Biochemist: The target is NrdH-redoxin from Verrucomicrobiota: MPDRTLKIRLFTKSYCGWCHEAIDWLESKGLTFDNLEVISDSSAMQELRDLTGRDMTPSIDVNGEILADFGVDELETWWKSKGFDKAI

The starting antibody Fv, numbered sequentially along each chain, is: VH: QVQLVQSGAEVKKPGASVKVSCKGSGYTFTEADIHWVRQAPGQRLEWIGEIYPKSGLTYYNQKFKGRVTLTVDISASTAYMELSSLRSEDTAVYYCARREVTRYDPLILDVWGQGTLVTVSS VL: DVVMTQSPLSLPVTPGEPASISCRSSQSLLLSDGTNYLNWYLQKPGQSPQLLIYGASNRFSGVPDRFSGSGSGTDFTLKISRVEAEDVGVYYCMQVIQPPATFGQGTKVEIK

Predicted complex (target, then binder):
Amino acid sequence: MPDRTLKIRLFTKSYCGWCHEAIDWLESKGLTFDNLEVISDSSAMQELRDLTGRDMTPSIDVNGEILADFGVDELETWWKSKGFDKAI
Amino acid sequence: QVQLVQSGAEVKKPGASVKVSCKGSGYTFTEADIHWVRQAPGQRLEWIGEIYPKSGLTYYNQKFKGRVTLTVDISASTAYMELSSLRSEDTAVYYCARREVTRYDPLILDVWGQGTLVTVSS
Amino acid sequence: DVVMTQSPLSLPVTPGEPASISCRSSQSLLLSDGTNYLNWYLQKPGQSPQLLIYGASNRFSGVPDRFSGSGSGTDFTLKISRVEAEDVGVYYCMQVIQPPATFGQGTKVEIK
Repeated sequence: MPDRTLKIRLFTKSYCGWCHEAIDWLESKGLTFDNLEVISDSSAMQELRDLTGRDMTPSIDVNGEILADFGVDELETWWKSKGFDKAI
Repeated sequence: QVQLVQSGAEVKKPGASVKVSCKGSGYTFTEADIHWVRQAPGQRLEWIGEIYPKSGLTYYNQKFKGRVTLTVDISASTAYMELSSLRSEDTAVYYCARREVTRYDPLILDVWGQGTLVTVSS
Repeated sequence: DVVMTQSPLSLPVTPGEPASISCRSSQSLLLSDGTNYLNWYLQKPGQSPQLLIYGASNRFSGVPDRFSGSGSGTDFTLKISRVEAEDVGVYYCMQVIQPPATFGQGTKVEIK
């Protein structure tokens, strides 16, 4: 895989507290990402449903790997399990 | 216990700015959001915006675009709302409110400050 | 913006009798997670708003069980089964489905 750069998309809802914690976590790591707010963007909502089978947020797509309906502790464990902490 | 205490009433002239403070106590300031809401005399409540103290992330009601700035001083456990280019229709009581973080995603404003009256008159 | 409409705007009540307040939204507040993104607040005279009901039907901690919320989608109701003197004030519904969060006009409940 030539790409050591992470392509990150975060699916969020307005006023979602766990979504804000996920944003804080990503920013604390110096990571850039697309914030796909699913209430205001119906195509983002449809994509969330297509990728995860539901509309639960936060959900994240990193280089095509999906984690749905997570808290920050789950995100950190998953991140390491996928080797993303060794990227960049 | 959990409290939000706001700065005192202000009288301003049109075109001036006002900065209202909101000091939190009884909880870990960086683990909750602060929302700002105002109420003009005889009018409904109006959401202004929110700030996440840990990151400094802000979201604003477009109605106030370019006139409102939300900030925090974490070391003082204090949030601030600054509103510029004041008009007479900005006369209102300004509230800060803490967002309870829950799994359910409803915006729950569980603790409110006492309110700060801002009067804009010539 | 999502428009919230309350009725009645003024509700004089006799203590001990029931009260009912209607709130309607210009769009559905129900998401596929089964949640209605609608909260109710009471602002007593001279006080800040206080939360009564969240998610259309859930009583917030410490709220007496005489308060109940119901409804779904675009049509919501707050009921007070037996009004007490301390229940006077202005009741607001608030949508929290999308920014900007918006409030109804308020329903002033007062003793007649």

Structural biologist: All structures and binding effects here are a prediction model's presumably reasonable guesses, not measurements.

Biochemist: What do heavy S55A, R99N and V101I do together with light I97L?

Structural biologist: This variant is expected to be a much stronger binder and becomes the parent sequence. Heavy I101 keeps valine's contact with target G17 and also reaches W18 and E21, while light L97 settles against target I39, previously only grazed. Heavy A55 still meets target D24, but heavy N99 loses arginine's hydrogen bond to the target Y15 backbone. Fuller packing may outweigh that loss, though no single mutation can take the credit.

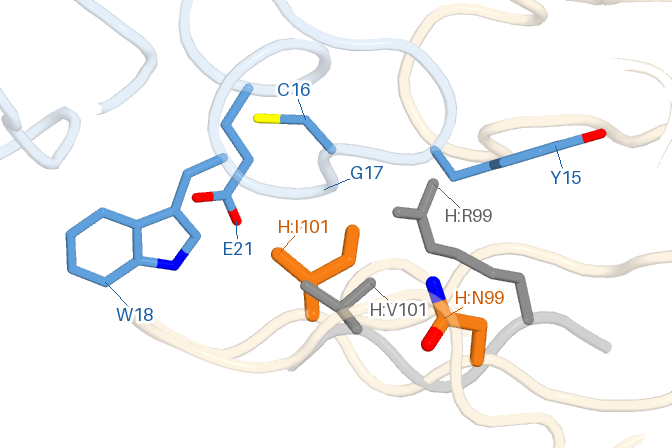
Heavy V101I and R99N near target Y15, G17, W18 and E21, with old side chains gray, new ones orange and target residues blue. These views use one predicted model apiece and draw its polar contacts as dashes; the description keeps to bonds found in a majority of the models.

Biochemist: What about light S32E, D33K, Y37Q and L97Y?

Structural biologist: They underperform badly in silico, and the antibody cannot be placed reliably. In the parent sequence, light S32 hydrogen-bonds to target D55, so glutamate there may introduce repulsion. Tyrosine might also fit less well than leucine against target I39.

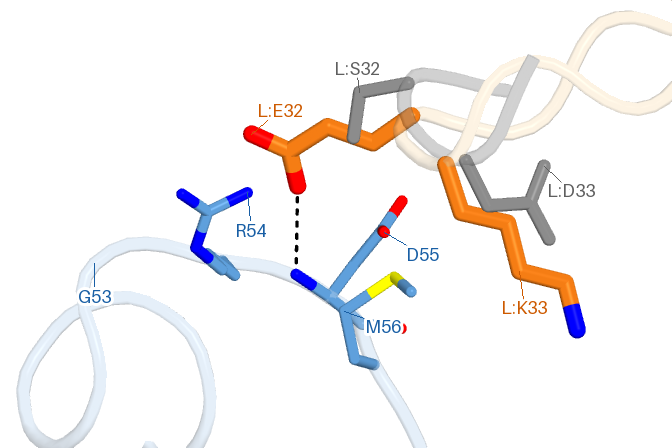
Light S32E and D33K near target R54, D55 and M56, with the old binder overlaid on the new pose.

Biochemist: And heavy Y59H with R103D?

Structural biologist: The pair outperforms the parent sequence in silico and is carried forward. Heavy H59 gives up tyrosine's contact with target H20 and only brushes S14 and Y15. Heavy D103 stays against target W18 but loses arginine's salt bridge to E74. These contacts don't explain the gain.

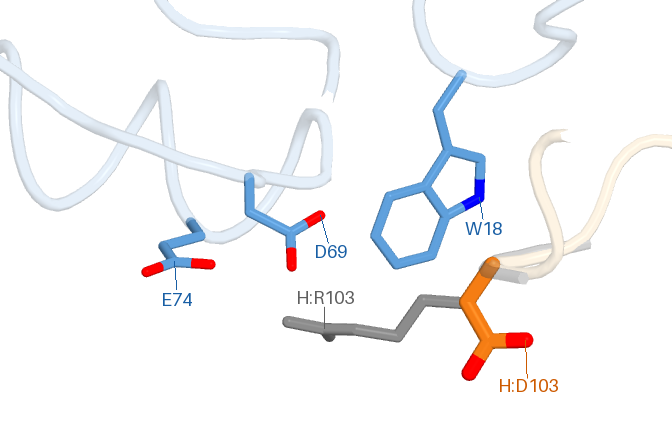
Heavy R103D beside target W18, D69 and E74.

Biochemist: How do heavy E50L and D105Q fare?

Structural biologist: A weaker binder is expected. Heavy D105 forms a salt bridge with target K13, touches C16 and hydrogen-bonds to T57, whereas neutral glutamine manages only a bond to the T57 backbone. Heavy L50 retains contact with target Y15, so the lost charge pair is a plausible cause.

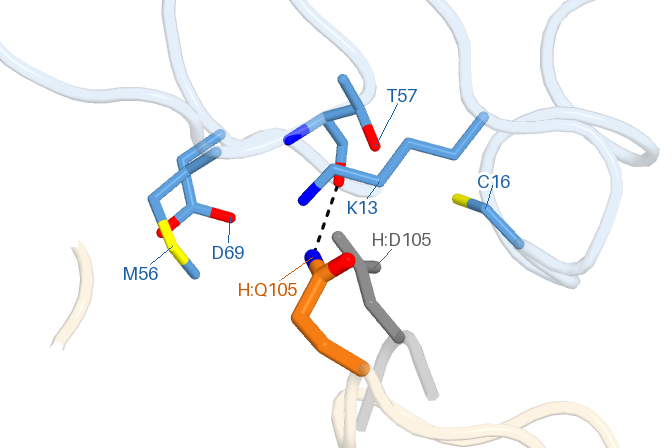
Heavy D105Q among target K13, C16 and T57.

Biochemist: This step combines heavy D33Y, H59Y, I101V and T102N. What happens?

Structural biologist: It is expected to be a much weaker binder, with no trustworthy placement. Tyrosine replaces the aspartate that hydrogen-bonds to target H20, and valine shortens the side chain spanning target G17, W18 and E21. Either could loosen the hold on that helix.

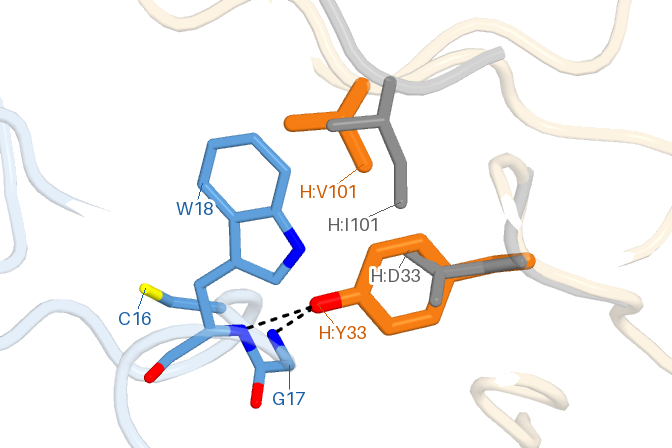
Heavy I101V and D33Y with target C16, G17 and W18, the old binder overlaid on the new pose.

Biochemist: What comes of heavy D103R with light P99E?

Structural biologist: It underperforms in silico. Heavy R103 keeps target W18 and adds a salt bridge and hydrogen bond to D69, while light E99 still contacts target Y15. However, heavy T102 loses its backbone bond to target W18, and heavy D105 loses target K13 and C16. Those losses may outweigh the new bonds.

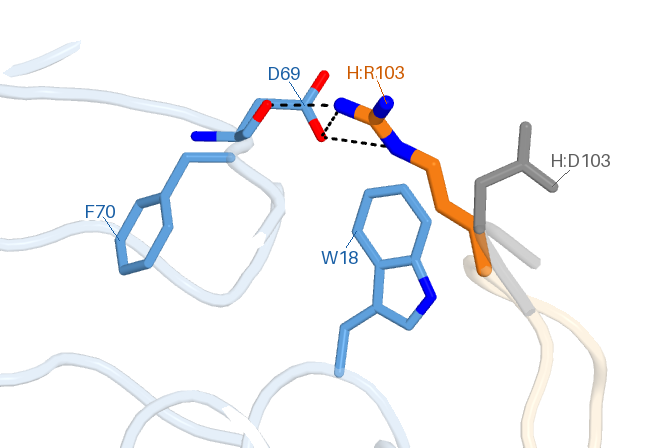
Heavy D103R near target W18, D69 and F70.

Biochemist: And heavy D33K with E50D?

Structural biologist: That should be a far weaker binder, by prediction, and its position is uncertain. Lysine reverses the charge facing target H20 and cannot accept a hydrogen bond as aspartate can. The shorter acid at heavy 50 may also reach target Y15 less well.

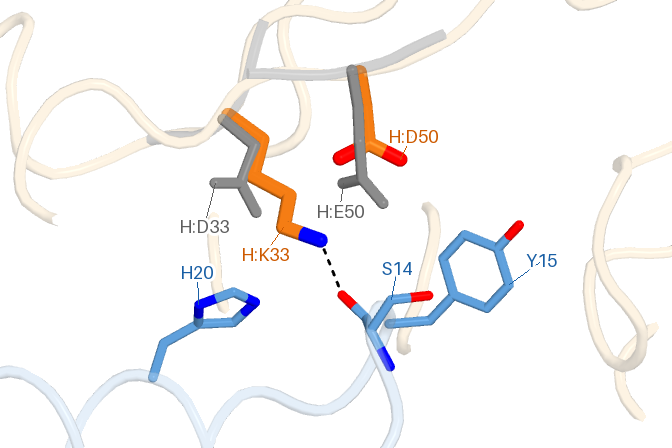
Heavy D33K and E50D near target S14, Y15 and H20, with the old binder superimposed on the new pose.

Biochemist: How about heavy D33S with light P100L?

Structural biologist: This underperforms the parent sequence in silico. Heavy S33 loses the bond to target H20, and the salt bridge from heavy K54 to target D24 disappears too. Light 100 only skims target Y15 either way, which suggests that the cost lies along the target helix.

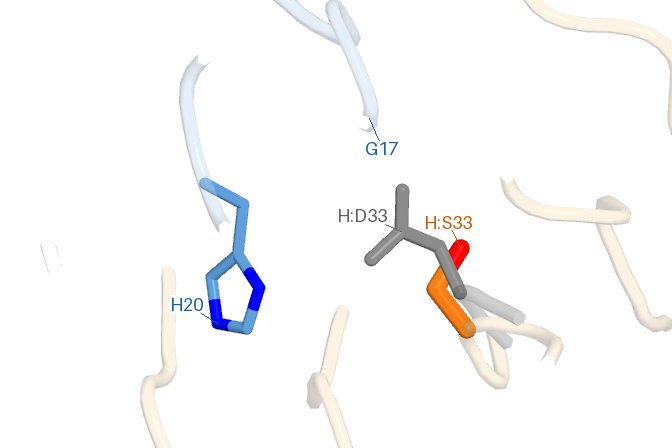
Heavy D33S beside target G17 and H20.

Biochemist: What follows from heavy T102I with light Y37A, V96L and Q98M?

Structural biologist: A much weaker binder is expected, without a dependable model of the complex. Alanine removes the light Y37 side chain, which hydrogen-bonds to target K13. Heavy T102 bonds to target W18 through its backbone, which isoleucine could in principle preserve, so the cause remains unclear.

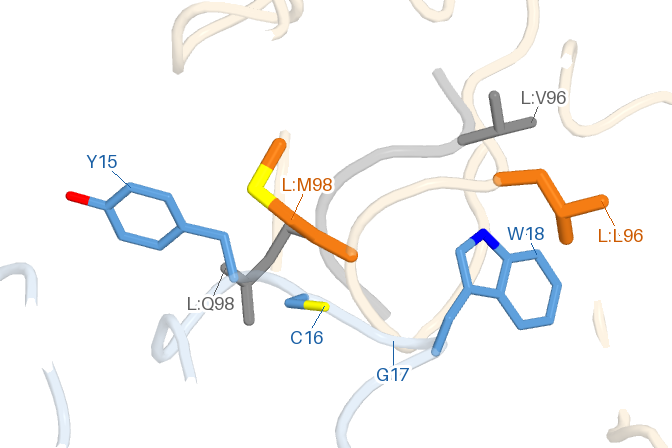
Light Q98M and V96L with target Y15 through W18, the old binder overlaid on the new pose.

Biochemist: Take heavy E50M, Y52N and D103K with light Q98H.

Structural biologist: They underperform by a wide margin in silico. Heavy 50 switches from target Y15 to H20, and the smaller heavy N52 keeps target H20 but loses E21. Heavy K103 gains a salt bridge to target D69 and light H98 rests against target I39, apparently without making up for the disturbed packing.

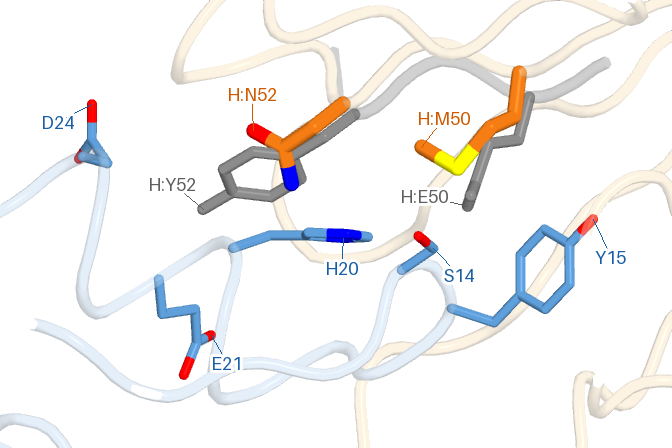
Heavy E50M and Y52N near target Y15, H20 and E21.

Biochemist: What do heavy D105F and light L31M do?

Structural biologist: The variant is expected to be a much weaker binder. Phenylalanine cannot reproduce aspartate's polar bonds to target K13 and T57, and finds no lasting contact. Nearby, heavy I101 and T102 lose target W18, suggesting that CDR-H3 is unsettled. Light 31 trades target D55 for I39.

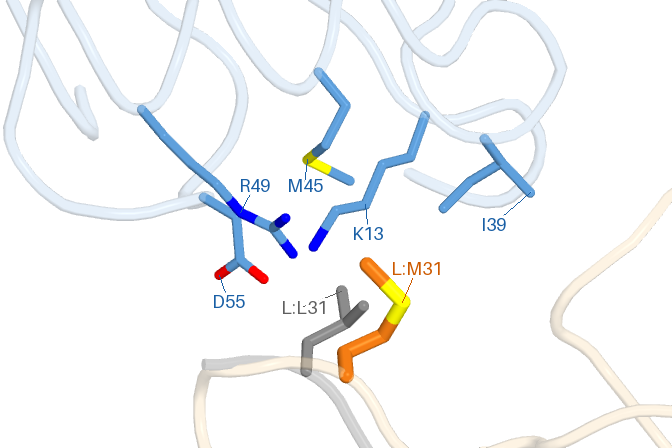
Light L31M among target K13, I39 and D55.

Biochemist: And heavy K54V and L57A with light V96A and L97G?

Structural biologist: That set greatly underperforms in silico. Heavy V54 loses the salt bridge to target D24, heavy A57 no longer reaches target I23, and light G97 hardly meets target I39. The antibody also shifts, perhaps because the larger side chains help hold its orientation.

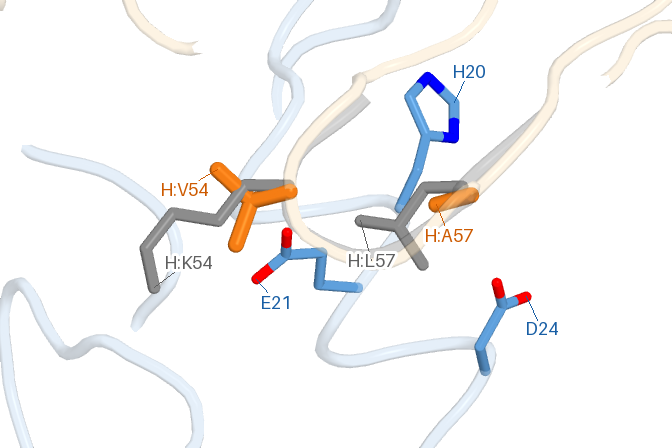
Heavy L57A and K54V near target H20, E21 and D24, with the old binder superimposed on the new pose.

Biochemist: What about heavy E31K with D103R?

Structural biologist: This is expected to be a stronger binder and becomes the parent sequence. Heavy E31 has no stable partner, whereas lysine forms a salt bridge with target E21. Heavy R103 keeps target W18 and pairs with D69. Matching these target acids probably helps, but the same arginine appears in an underperforming pair with light P99E, so its own contribution is unresolved.

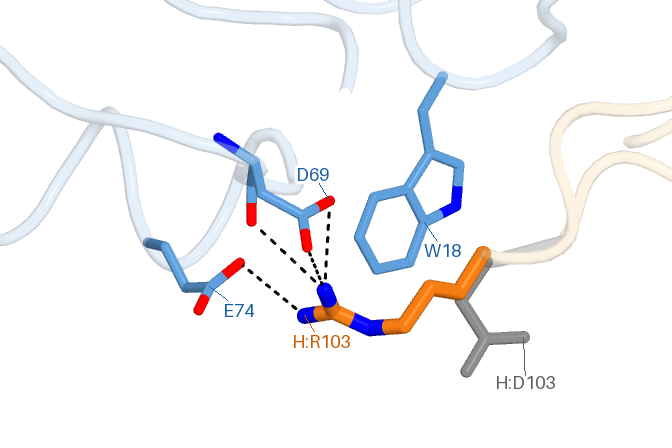
Heavy D103R beside target W18, D69 and E74.

Biochemist: How does heavy E50L fare with light A101L?

Structural biologist: It underperforms severely in silico. Both leucines touch target Y15, but light 101 loses its backbone hydrogen bond to that residue, and heavy H35 and W47 lose contact with it. The bulkier side chain at light 101 may crowd the tyrosine's pocket.

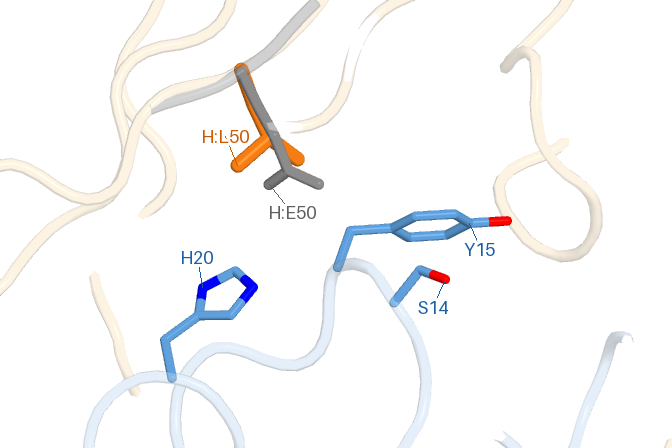
Heavy E50L near target S14, Y15 and H20.

Biochemist: And light L97I with P100I?

Structural biologist: A far weaker binder is expected, with no reliable binding geometry. Isoleucine at light 97 only grazes target I39 in the starting design, so leucine's shape may fit better. Replacing proline could also alter CDR-L3 beside target Y15.

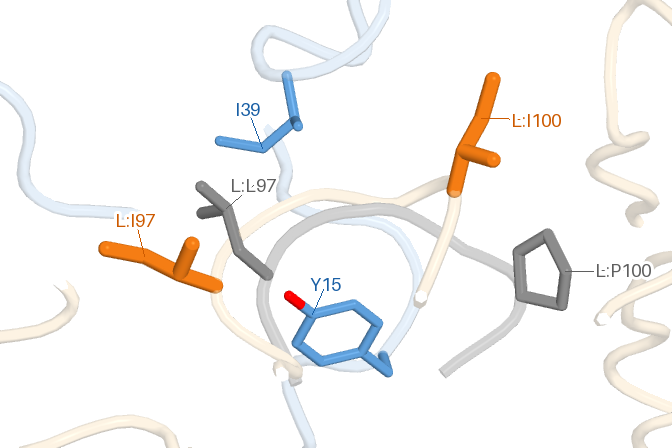
Light L97I and P100I near target Y15 and I39.

Biochemist: What happens with light L31Y and D33Y?

Structural biologist: The pair underperforms in silico. Light Y31 lies against target K13, I39, M45 and D55 and bonds to the D55 backbone, where leucine makes only glancing contacts. But light 33 loses target M56, and hydrogen bonds vanish between light Y37 and target K13, the light S32 backbone and target D55, and heavy D105 and target T57. The rings may disrupt that polar network.

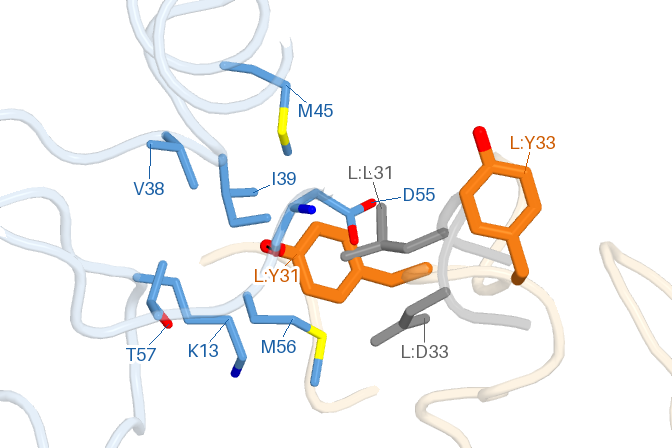
Light L31Y and D33Y among target K13, I39, M45, D55 and M56.

Biochemist: And heavy A55L with D105I?

Structural biologist: This is expected to be a much weaker binder. Heavy L55 reaches target I23 as well as D24, but heavy I105 loses aspartate's contacts with target K13, C16 and T57. Light D33 now pairs with target K13, apparently an inadequate substitute.

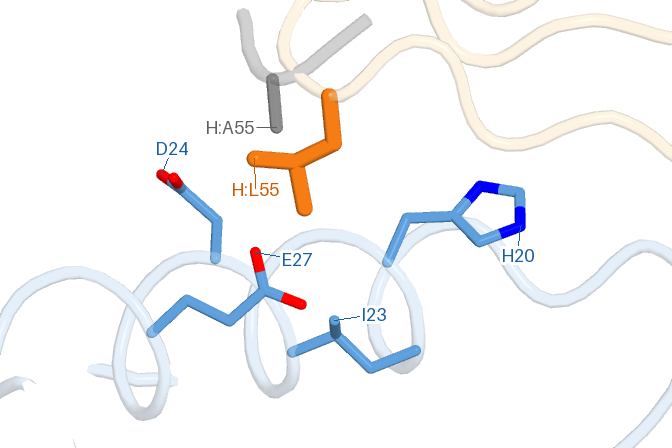
Heavy A55L beside target H20, I23, D24 and E27.

Biochemist: Which sequence comes out best overall?

Structural biologist: The one carrying heavy E31K, S55A, Y59H, R99N and V101I with light I97L, and with heavy 103 back at arginine. It far outperforms the start in silico, and its interface is confidently predicted: VH: QVQLVQSGAEVKKPGASVKVSCKGSGYTFTKADIHWVRQAPGQRLEWIGEIYPKAGLTHYNQKFKGRVTLTVDISASTAYMELSSLRSEDTAVYYCARNEITRYDPLILDVWGQGTLVTVSS VL: DVVMTQSPLSLPVTPGEPASISCRSSQSLLLSDGTNYLNWYLQKPGQSPQLLIYGASNRFSGVPDRFSGSGSGTDFTLKISRVEAEDVGVYYCMQVLQPPATFGQGTKVEIK

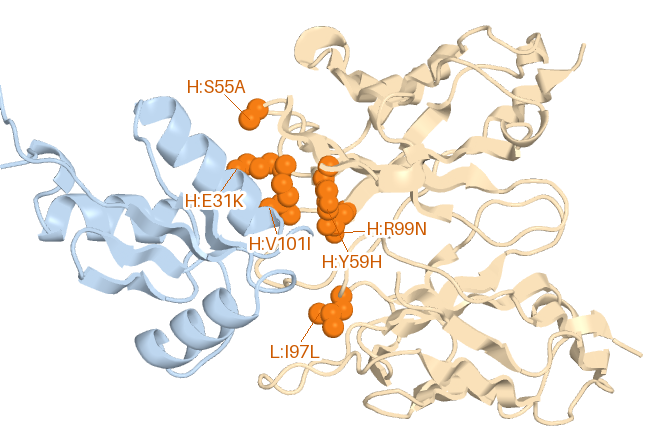
The final complex, with the target pale blue, the binder pale orange and side chains differing from the start as orange spheres.

Biochemist: So what does this target want from a binder?

Structural biologist: Every step changes several residues, so individual preferences are inferences. The predictions favor a snug pocket for target Y15, lined by heavy H35, W47, E50 and L107 and light P99, with a small light A101 supplying a backbone hydrogen bond. They also favor aliphatic side chains with enough reach: heavy I101 against target G17 and W18, heavy L57 against target H20 and I23, and light L97 against target I39.

Around these, they favor complementary polar groups. Heavy D105 serves target K13 and T57, and heavy D33 serves target H20. Basic heavy K31, K54 and R103 face target E21, D24 and D69 respectively, although heavy 103 also tolerates aspartate. Light S32 and Y37 hydrogen-bond to target D55 and K13.

The predictions argue against replacing heavy D33, E50 or D105, crowding target Y15, trimming the packing leucines, or adding bulk that gains contacts at the expense of existing hydrogen bonds.